A minibinder against a Simkania methyltransferase

The starting design is a small helical protein that sets its first two helices against methylated-DNA--[protein]-cysteine S-methyltransferase from Simkania. Structures and outcomes here are all model predictions, and experiments could tell a different story.

Target: MIEQNDSTNLLLDASLEASSPSFGVSFYLEGNTISRITLFDSPSFYCNIYGKSPLKTQILNWIQTYLKKQEPPPLPLDLSHLSTFTRKGLLAIQKIPFGSTASYQEVARKVGDPKAARAIGNVCNRNPFPLVIPCHRVISANQSIGGFGYSLELKMNLLAFENKIPTSPEEIPEK

Starting design: SELEAHMEMFEKIKEMLKTRDLIEIIYKVILDYLEGIRENMPEFPREELEEVMEVVREKIKKKRQ

Backbone model:
Amino acid sequence: MIEQNDSTNLLLDASLEASSPSFGVSFYLEGNTISRITLFDSPSFYCNIYGKSPLKTQILNWIQTYLKKQEPPPLPLDLSHLSTFTRKGLLAIQKIPFGSTASYQEVARKVGDPKAARAIGNVCNRNPFPLVIPCHRVISANQSIGGFGYSLELKMNLLAFENKIPTSPEEIPEK
Amino acid sequence: SELEAHMEMFEKIKEMLKTRDLIEIIYKVILDYLEGIRENMPEFPREELEEVMEVVREKIKKKRQ
């Protein structure tokens, strides 16, 4: 279905295929690339796709693979307007596998600047392609500034989904 | 206000720490959030913040054993 901006509602398809995480994602398409992705809070999984593009099937396949807790293939992202450092940072973050994490210092080292952990935090905070470039998988061991550009609950929901945790009726240790 | 929103999230964190046994990565995310508050919000109640951060550090330590 196309809404006011050529959007497609994917909520039903994602819910039928896997246990749904609690967040929403919007893809913004320009030509044959993704120009921007945003996340939002949602009580169930919800996906919007804005723009006319042959990429819709590829994005649907990416989403379905992700919701099956598997590593999806890459999607075409428009990185052309990013600084060299930001592009290197995002590409390093892109390599963090599903179910894994890396520290800001580890990512800084991979971009060839081991002193740039705070700058990597800024890369994560301003990531124009969250989820597909998994900045939620970057965590601090000793860094003070959080780099995730969305709510703490959203980051926890993504990581909980990816790490297959039992989230609630966990037996409370008797104290 | 921004302080009120963070105080509300802090109370949720305290409740989660008291009632749930979370996996290590979630404790790390919580600690990262609390460290951000400590560095960026000097008006946040410092003593209670440090207390809760220590609880989170102990939870992480136990998960690694």

From the binder's first helix, M9, I13 and M16 rest on a target helix bearing L152 and M156, while K12 forms a salt bridge with target E153. From its second, I26, V29, I30 and Y33 line the same target helix. Binder I23, I25 and D32 reach neighbouring target loops. Each variant is compared with the baseline, the best design so far.

Q: What happens with I25F and E39N together?

A: The variant ranks far worse. Binder I25 sat against target T101 and N163, and E39 only grazed target S144. Now the binder cannot be placed reliably. A phenyl ring may be too bulky at 25, though either change could be responsible.

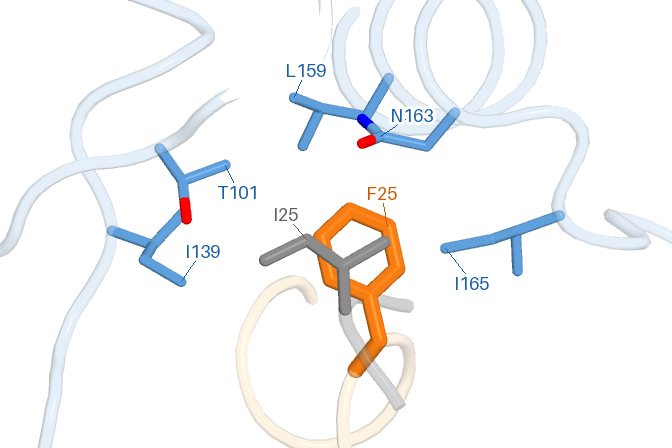
I25F near target T101, L159 and N163, with old side chains gray, new ones orange and target residues blue. The close-ups each come from a single predicted structure, whose polar contacts are dashed; the description keeps to bonds found in a majority of the models.

Q: How about R20L with V29K?

A: This pair is predicted to weaken binding greatly. Binder R20, in a loop, had no lasting contact, whereas V29 lay against target K155. No dependable complex emerges, plausibly because a lysine at 29 would face another positive charge.

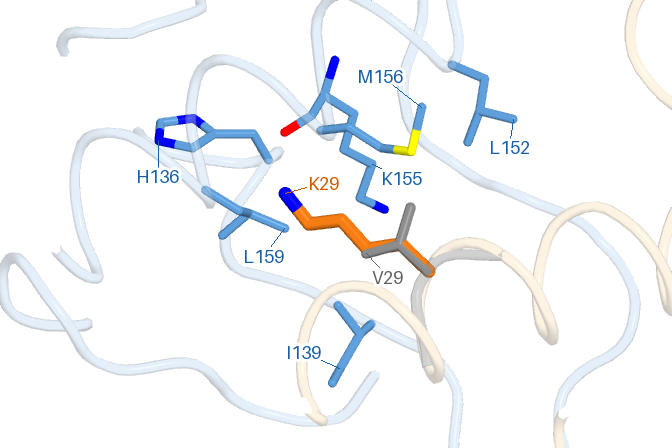
V29K, overlaid on the baseline pose, near target L152, K155 and M156.

Q: And I13M with V29A?

A: The prediction is strongly deleterious. Binder I13 covered target L152 and V29 met K155, and the variant has no trustworthy placement. Flexible methionine and small alanine may each fill their spaces less well than the branched originals.

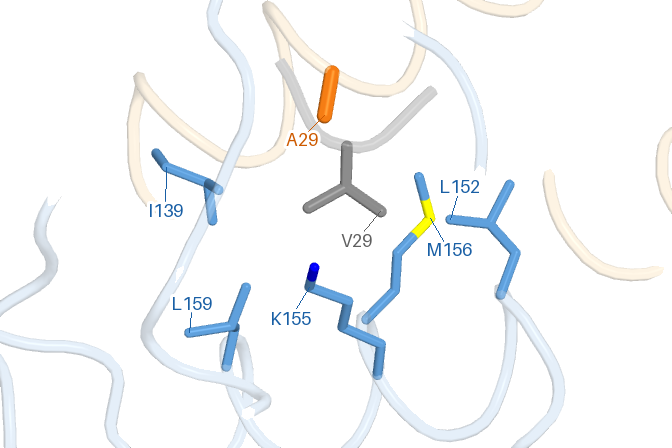
V29A beside target I139, K155 and M156.

Q: What do M9Q and E39K do?

A: They rank better, and both enter the baseline. Binder M9 leaned on target L152 and E153. Glutamine keeps the L152 contact, and its amide donates a hydrogen bond to E153. K39 trades a faint touch on target S144 for a spot near the like-charged R118. Q9 therefore seems the likelier source of the gain, though it is not tested alone.

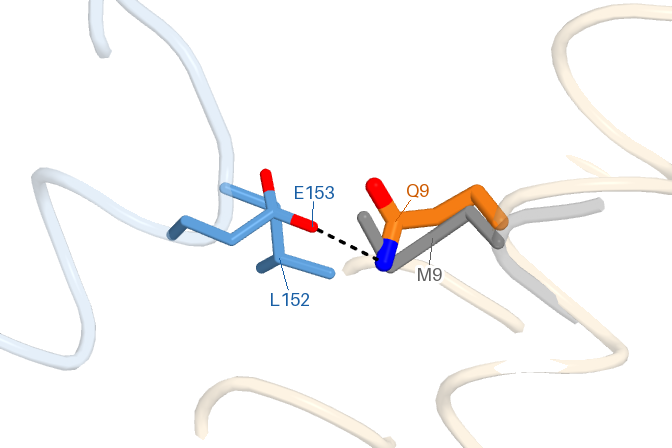
M9Q with target L152 and E153.

Q: Next, what of I25N with D32Y?

A: Predicted binding weakens sharply. In the baseline, binder I25 touches target T101, L159 and N163, while D32 nestles against S140 and hydrogen-bonds to S144. The variant finds no convincing position. It gives up both a hydrophobic side chain and a compact acid, so the cause is unresolved.

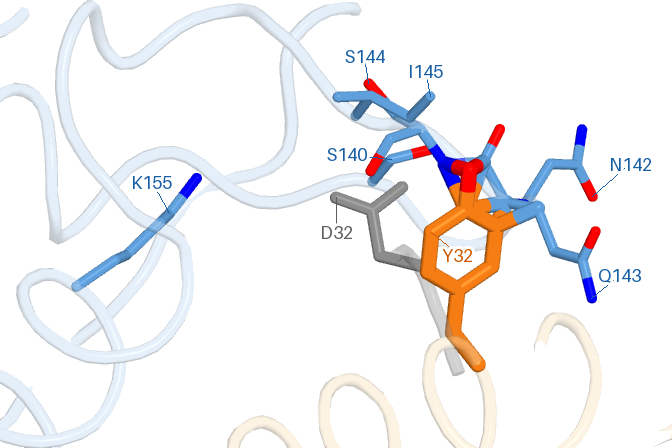
D32Y near target S140, S144 and K155.

Q: What if V29T is paired with D32L?

A: This ranks far worse, with no reliable binding mode. Threonine has valine's shape but brings a hydroxyl to the contact with target K155. Leucine cannot make the side-chain hydrogen bond that binder D32 offered target S144. Either could matter.

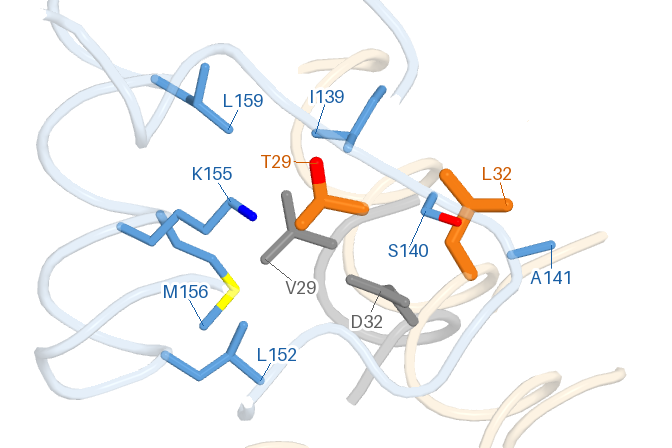
D32L and V29T near target S140, K155 and M156.

Q: What does K28I do alone?

A: It is predicted to be beneficial and is carried forward. Binder K28 brushed target I139, and isoleucine just brushes S140. Direct contact thus explains little, but binder D32 gains a hydrogen bond to the backbone of target I145. Isoleucine may help the second helix settle against that loop.

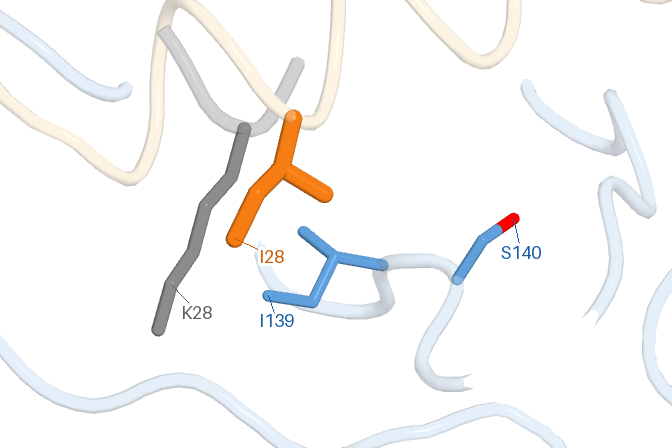
K28I beside target I139 and S140.

Q: How does V29S fare?

A: It is predicted to be highly deleterious. Valine rested on target K155, and with serine the complex becomes uncertain. This isolates position 29, and together with the lysine, alanine and threonine variants it suggests a need for a fully nonpolar side chain of about valine's size.

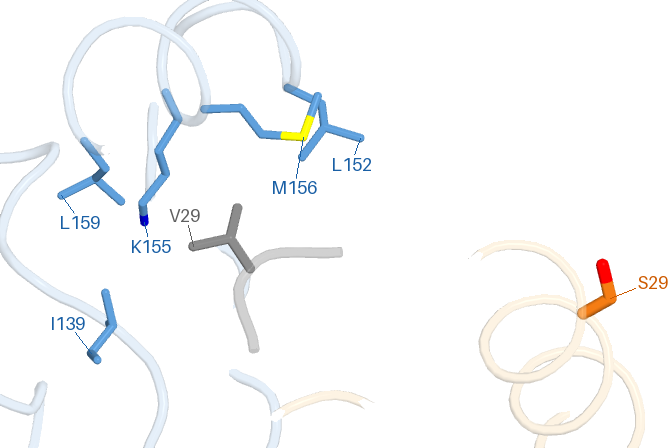
V29S, overlaid on the baseline pose, near target K155, M156 and L159.

Q: And I28Q?

A: The variant ranks far worse. The light touch on target S140 disappears, as does the bond from binder D32 to the I145 backbone. That bond accompanies isoleucine but neither lysine nor glutamine, which points to an indirect role for position 28.

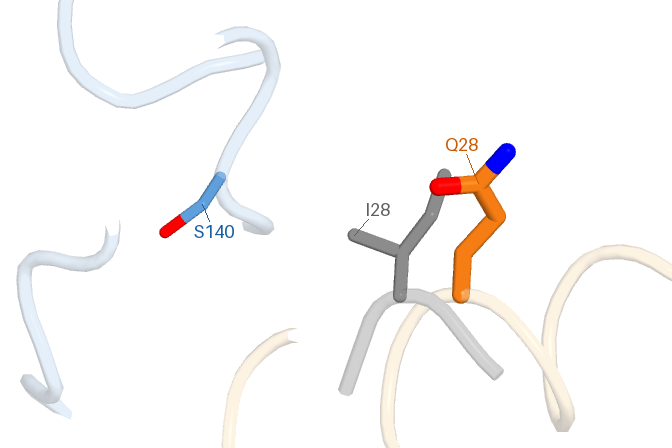
I28Q with target S140.

Q: What follows from I30Y?

A: A large weakening of binding is predicted. Tyrosine still meets target M156, as isoleucine did, but the binder moves. Binder M16 leaves M156, V29 leaves K155, and D32 loses its hydrogen bond to S140. The ring probably pushes its neighbours off the target.

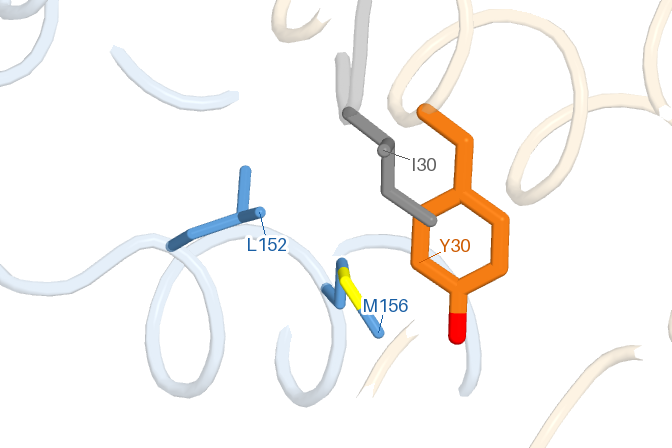
I30Y with target L152 and M156.

Q: What about D32S?

A: It ranks far worse, and the binder no longer docks convincingly. Binder D32 hydrogen-bonded to target S140 and S144 and to the backbone of I145 and G146. Short, neutral serine presumably cannot replace a carboxylate that accepts bonds from along this loop.

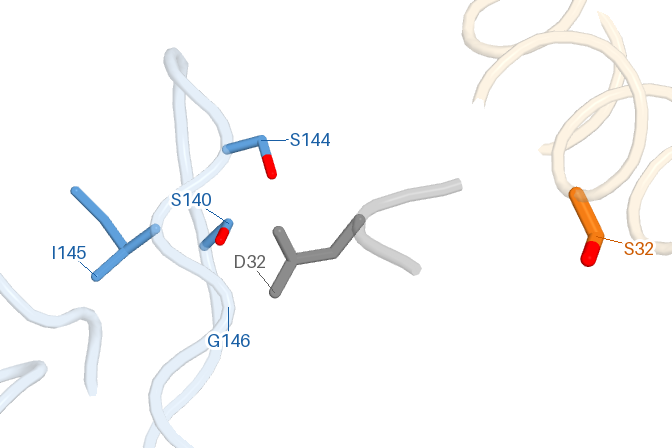
D32S, overlaid on the baseline pose, near target S140, S144, I145 and G146.

Q: How do D32E and E35D compare with the baseline?

A: The pair is predicted to be neutral, and the baseline stands. Binder E32 gives up aspartate's bonds to target S144, I145 and G146, but bonds to the S140 backbone and forms a salt bridge with K155. At 35, aspartate keeps glutamate's contact with S144 and adds a hydrogen bond. Gains and losses appear to cancel, and unlike serine, leucine or tyrosine, glutamate keeps an acid at 32.

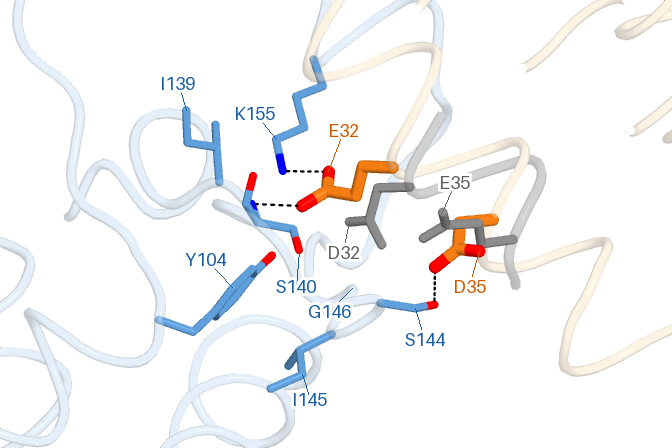
D32E and E35D near target S140, S144, G146 and K155.

Q: What is the effect of I30M?

A: It ranks worse, though less severely than I30Y. Methionine keeps the contact with target M156, yet binder D32 loses its hydrogen bonds to S140 and S144. Both replacements at 30 disturb D32, so isoleucine's compact shape may set how the helix lies.

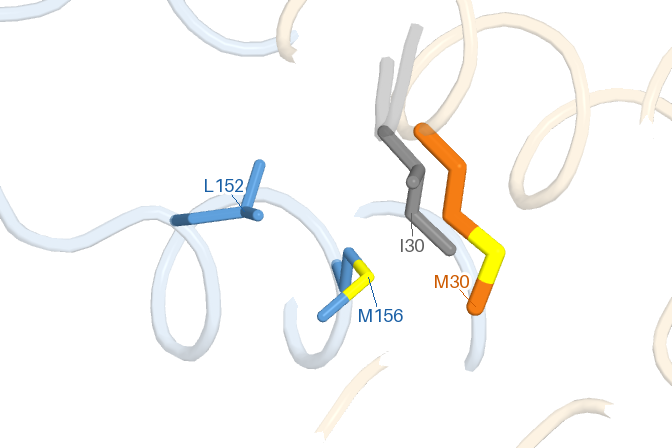
I30M with target L152 and M156.

Q: What happens with K12Y and Y33W?

A: Together they are predicted to be strongly deleterious, leaving no credible arrangement of the complex. Tyrosine cannot form binder K12's salt bridge with target E153, and tryptophan enlarges the ring that lay on L152. Their effects cannot be separated.

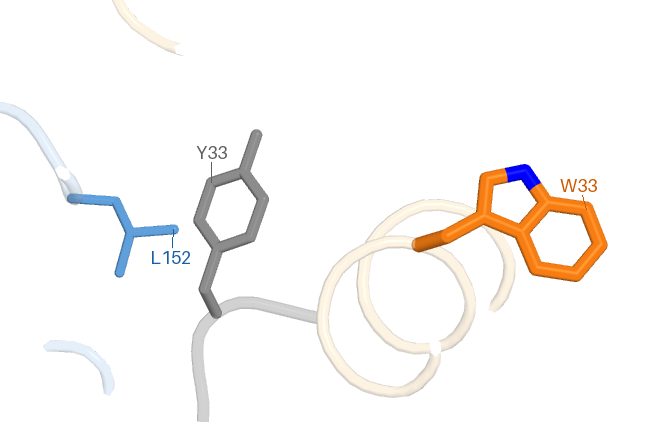
Y33W, overlaid on the baseline pose, with target L152.

Q: And Y33F by itself?

A: Predicted binding falls steeply, and the binder's position is again uncertain. Phenylalanine removes only the hydroxyl from the ring that met target L152. That contact does not explain the loss, since no hydrogen bond from the hydroxyl to the target is evident.

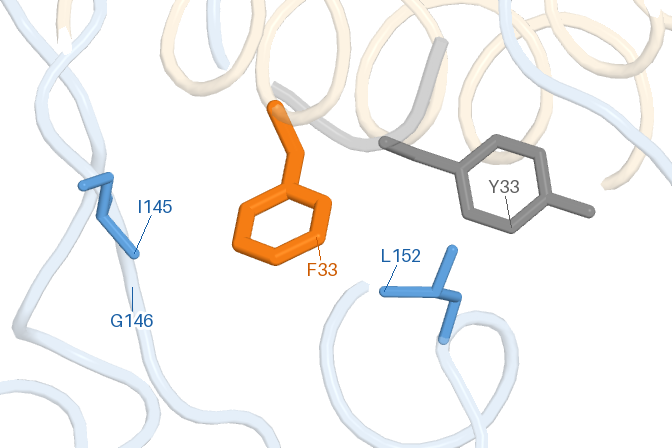
Y33F near target I145, G146 and L152.

Q: What do I26E and Y27L do?

A: The variant ranks better and becomes the baseline. Binder I26 touched target M156 and L159, while glutamate lies along M156 and A160, presumably using its nonpolar stem. Neither residue at 27 holds a steady target contact. The binder repositions, so that I23 gains A160, I25 exchanges T101 for N163, and Q9 forms its hydrogen bond to E153. D32 gives up bonds to S140 and S144, though in the resulting complex it bonds to the S140 backbone. The new seating may explain the gain, but neither change can be credited alone.

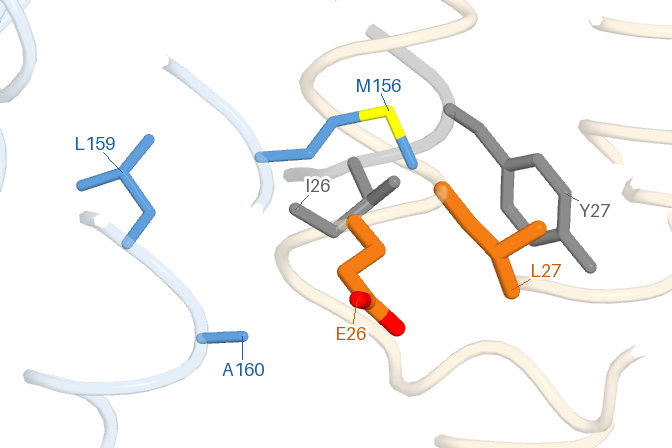
I26E and Y27L with target M156, L159 and A160.

This last variant is the best overall. It carries M9Q, I26E, Y27L, K28I and E39K, ranks far better than the start, and has a confidently predicted interface.

Final design: SELEAHMEQFEKIKEMLKTRDLIEIELIVILDYLEGIRKNMPEFPREELEEVMEVVREKIKKKRQ

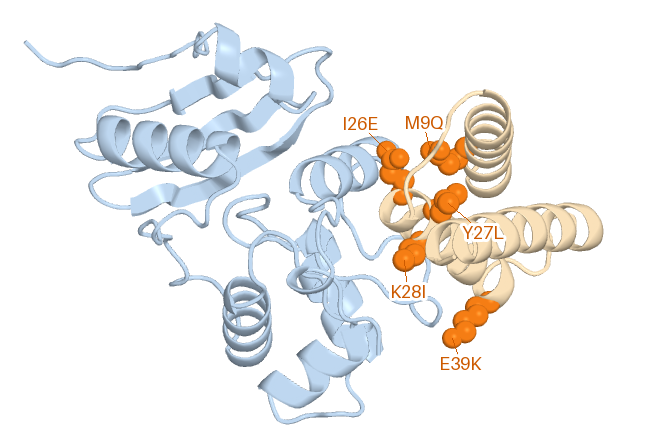
The whole final complex, with the target pale blue, the binder pale orange and side chains that differ from the start as orange spheres.

The predictions favor a close, largely nonpolar fit along the target helix. Binder I13 and Y33 cover target L152, M16 and I30 cover M156, and V29 lies across K155 and M156. At one end, binder I23 and I25 reach target L159, A160 and N163, and at the other, I37 and N40 meet I145. Around this core, the predictions favor an acid at binder 32 facing the target's S140 loop, and isoleucine at 28. Glutamine at 9 and glutamate at 26 also suit the site, although each is seen only alongside another change.

The changes predicted to hurt, and so the ones to avoid, are small, polar or charged residues at 29, longer or bulkier ones at 30, loss of the acid at 32, glutamine at 28 and loss of the tyrosine hydroxyl at 33.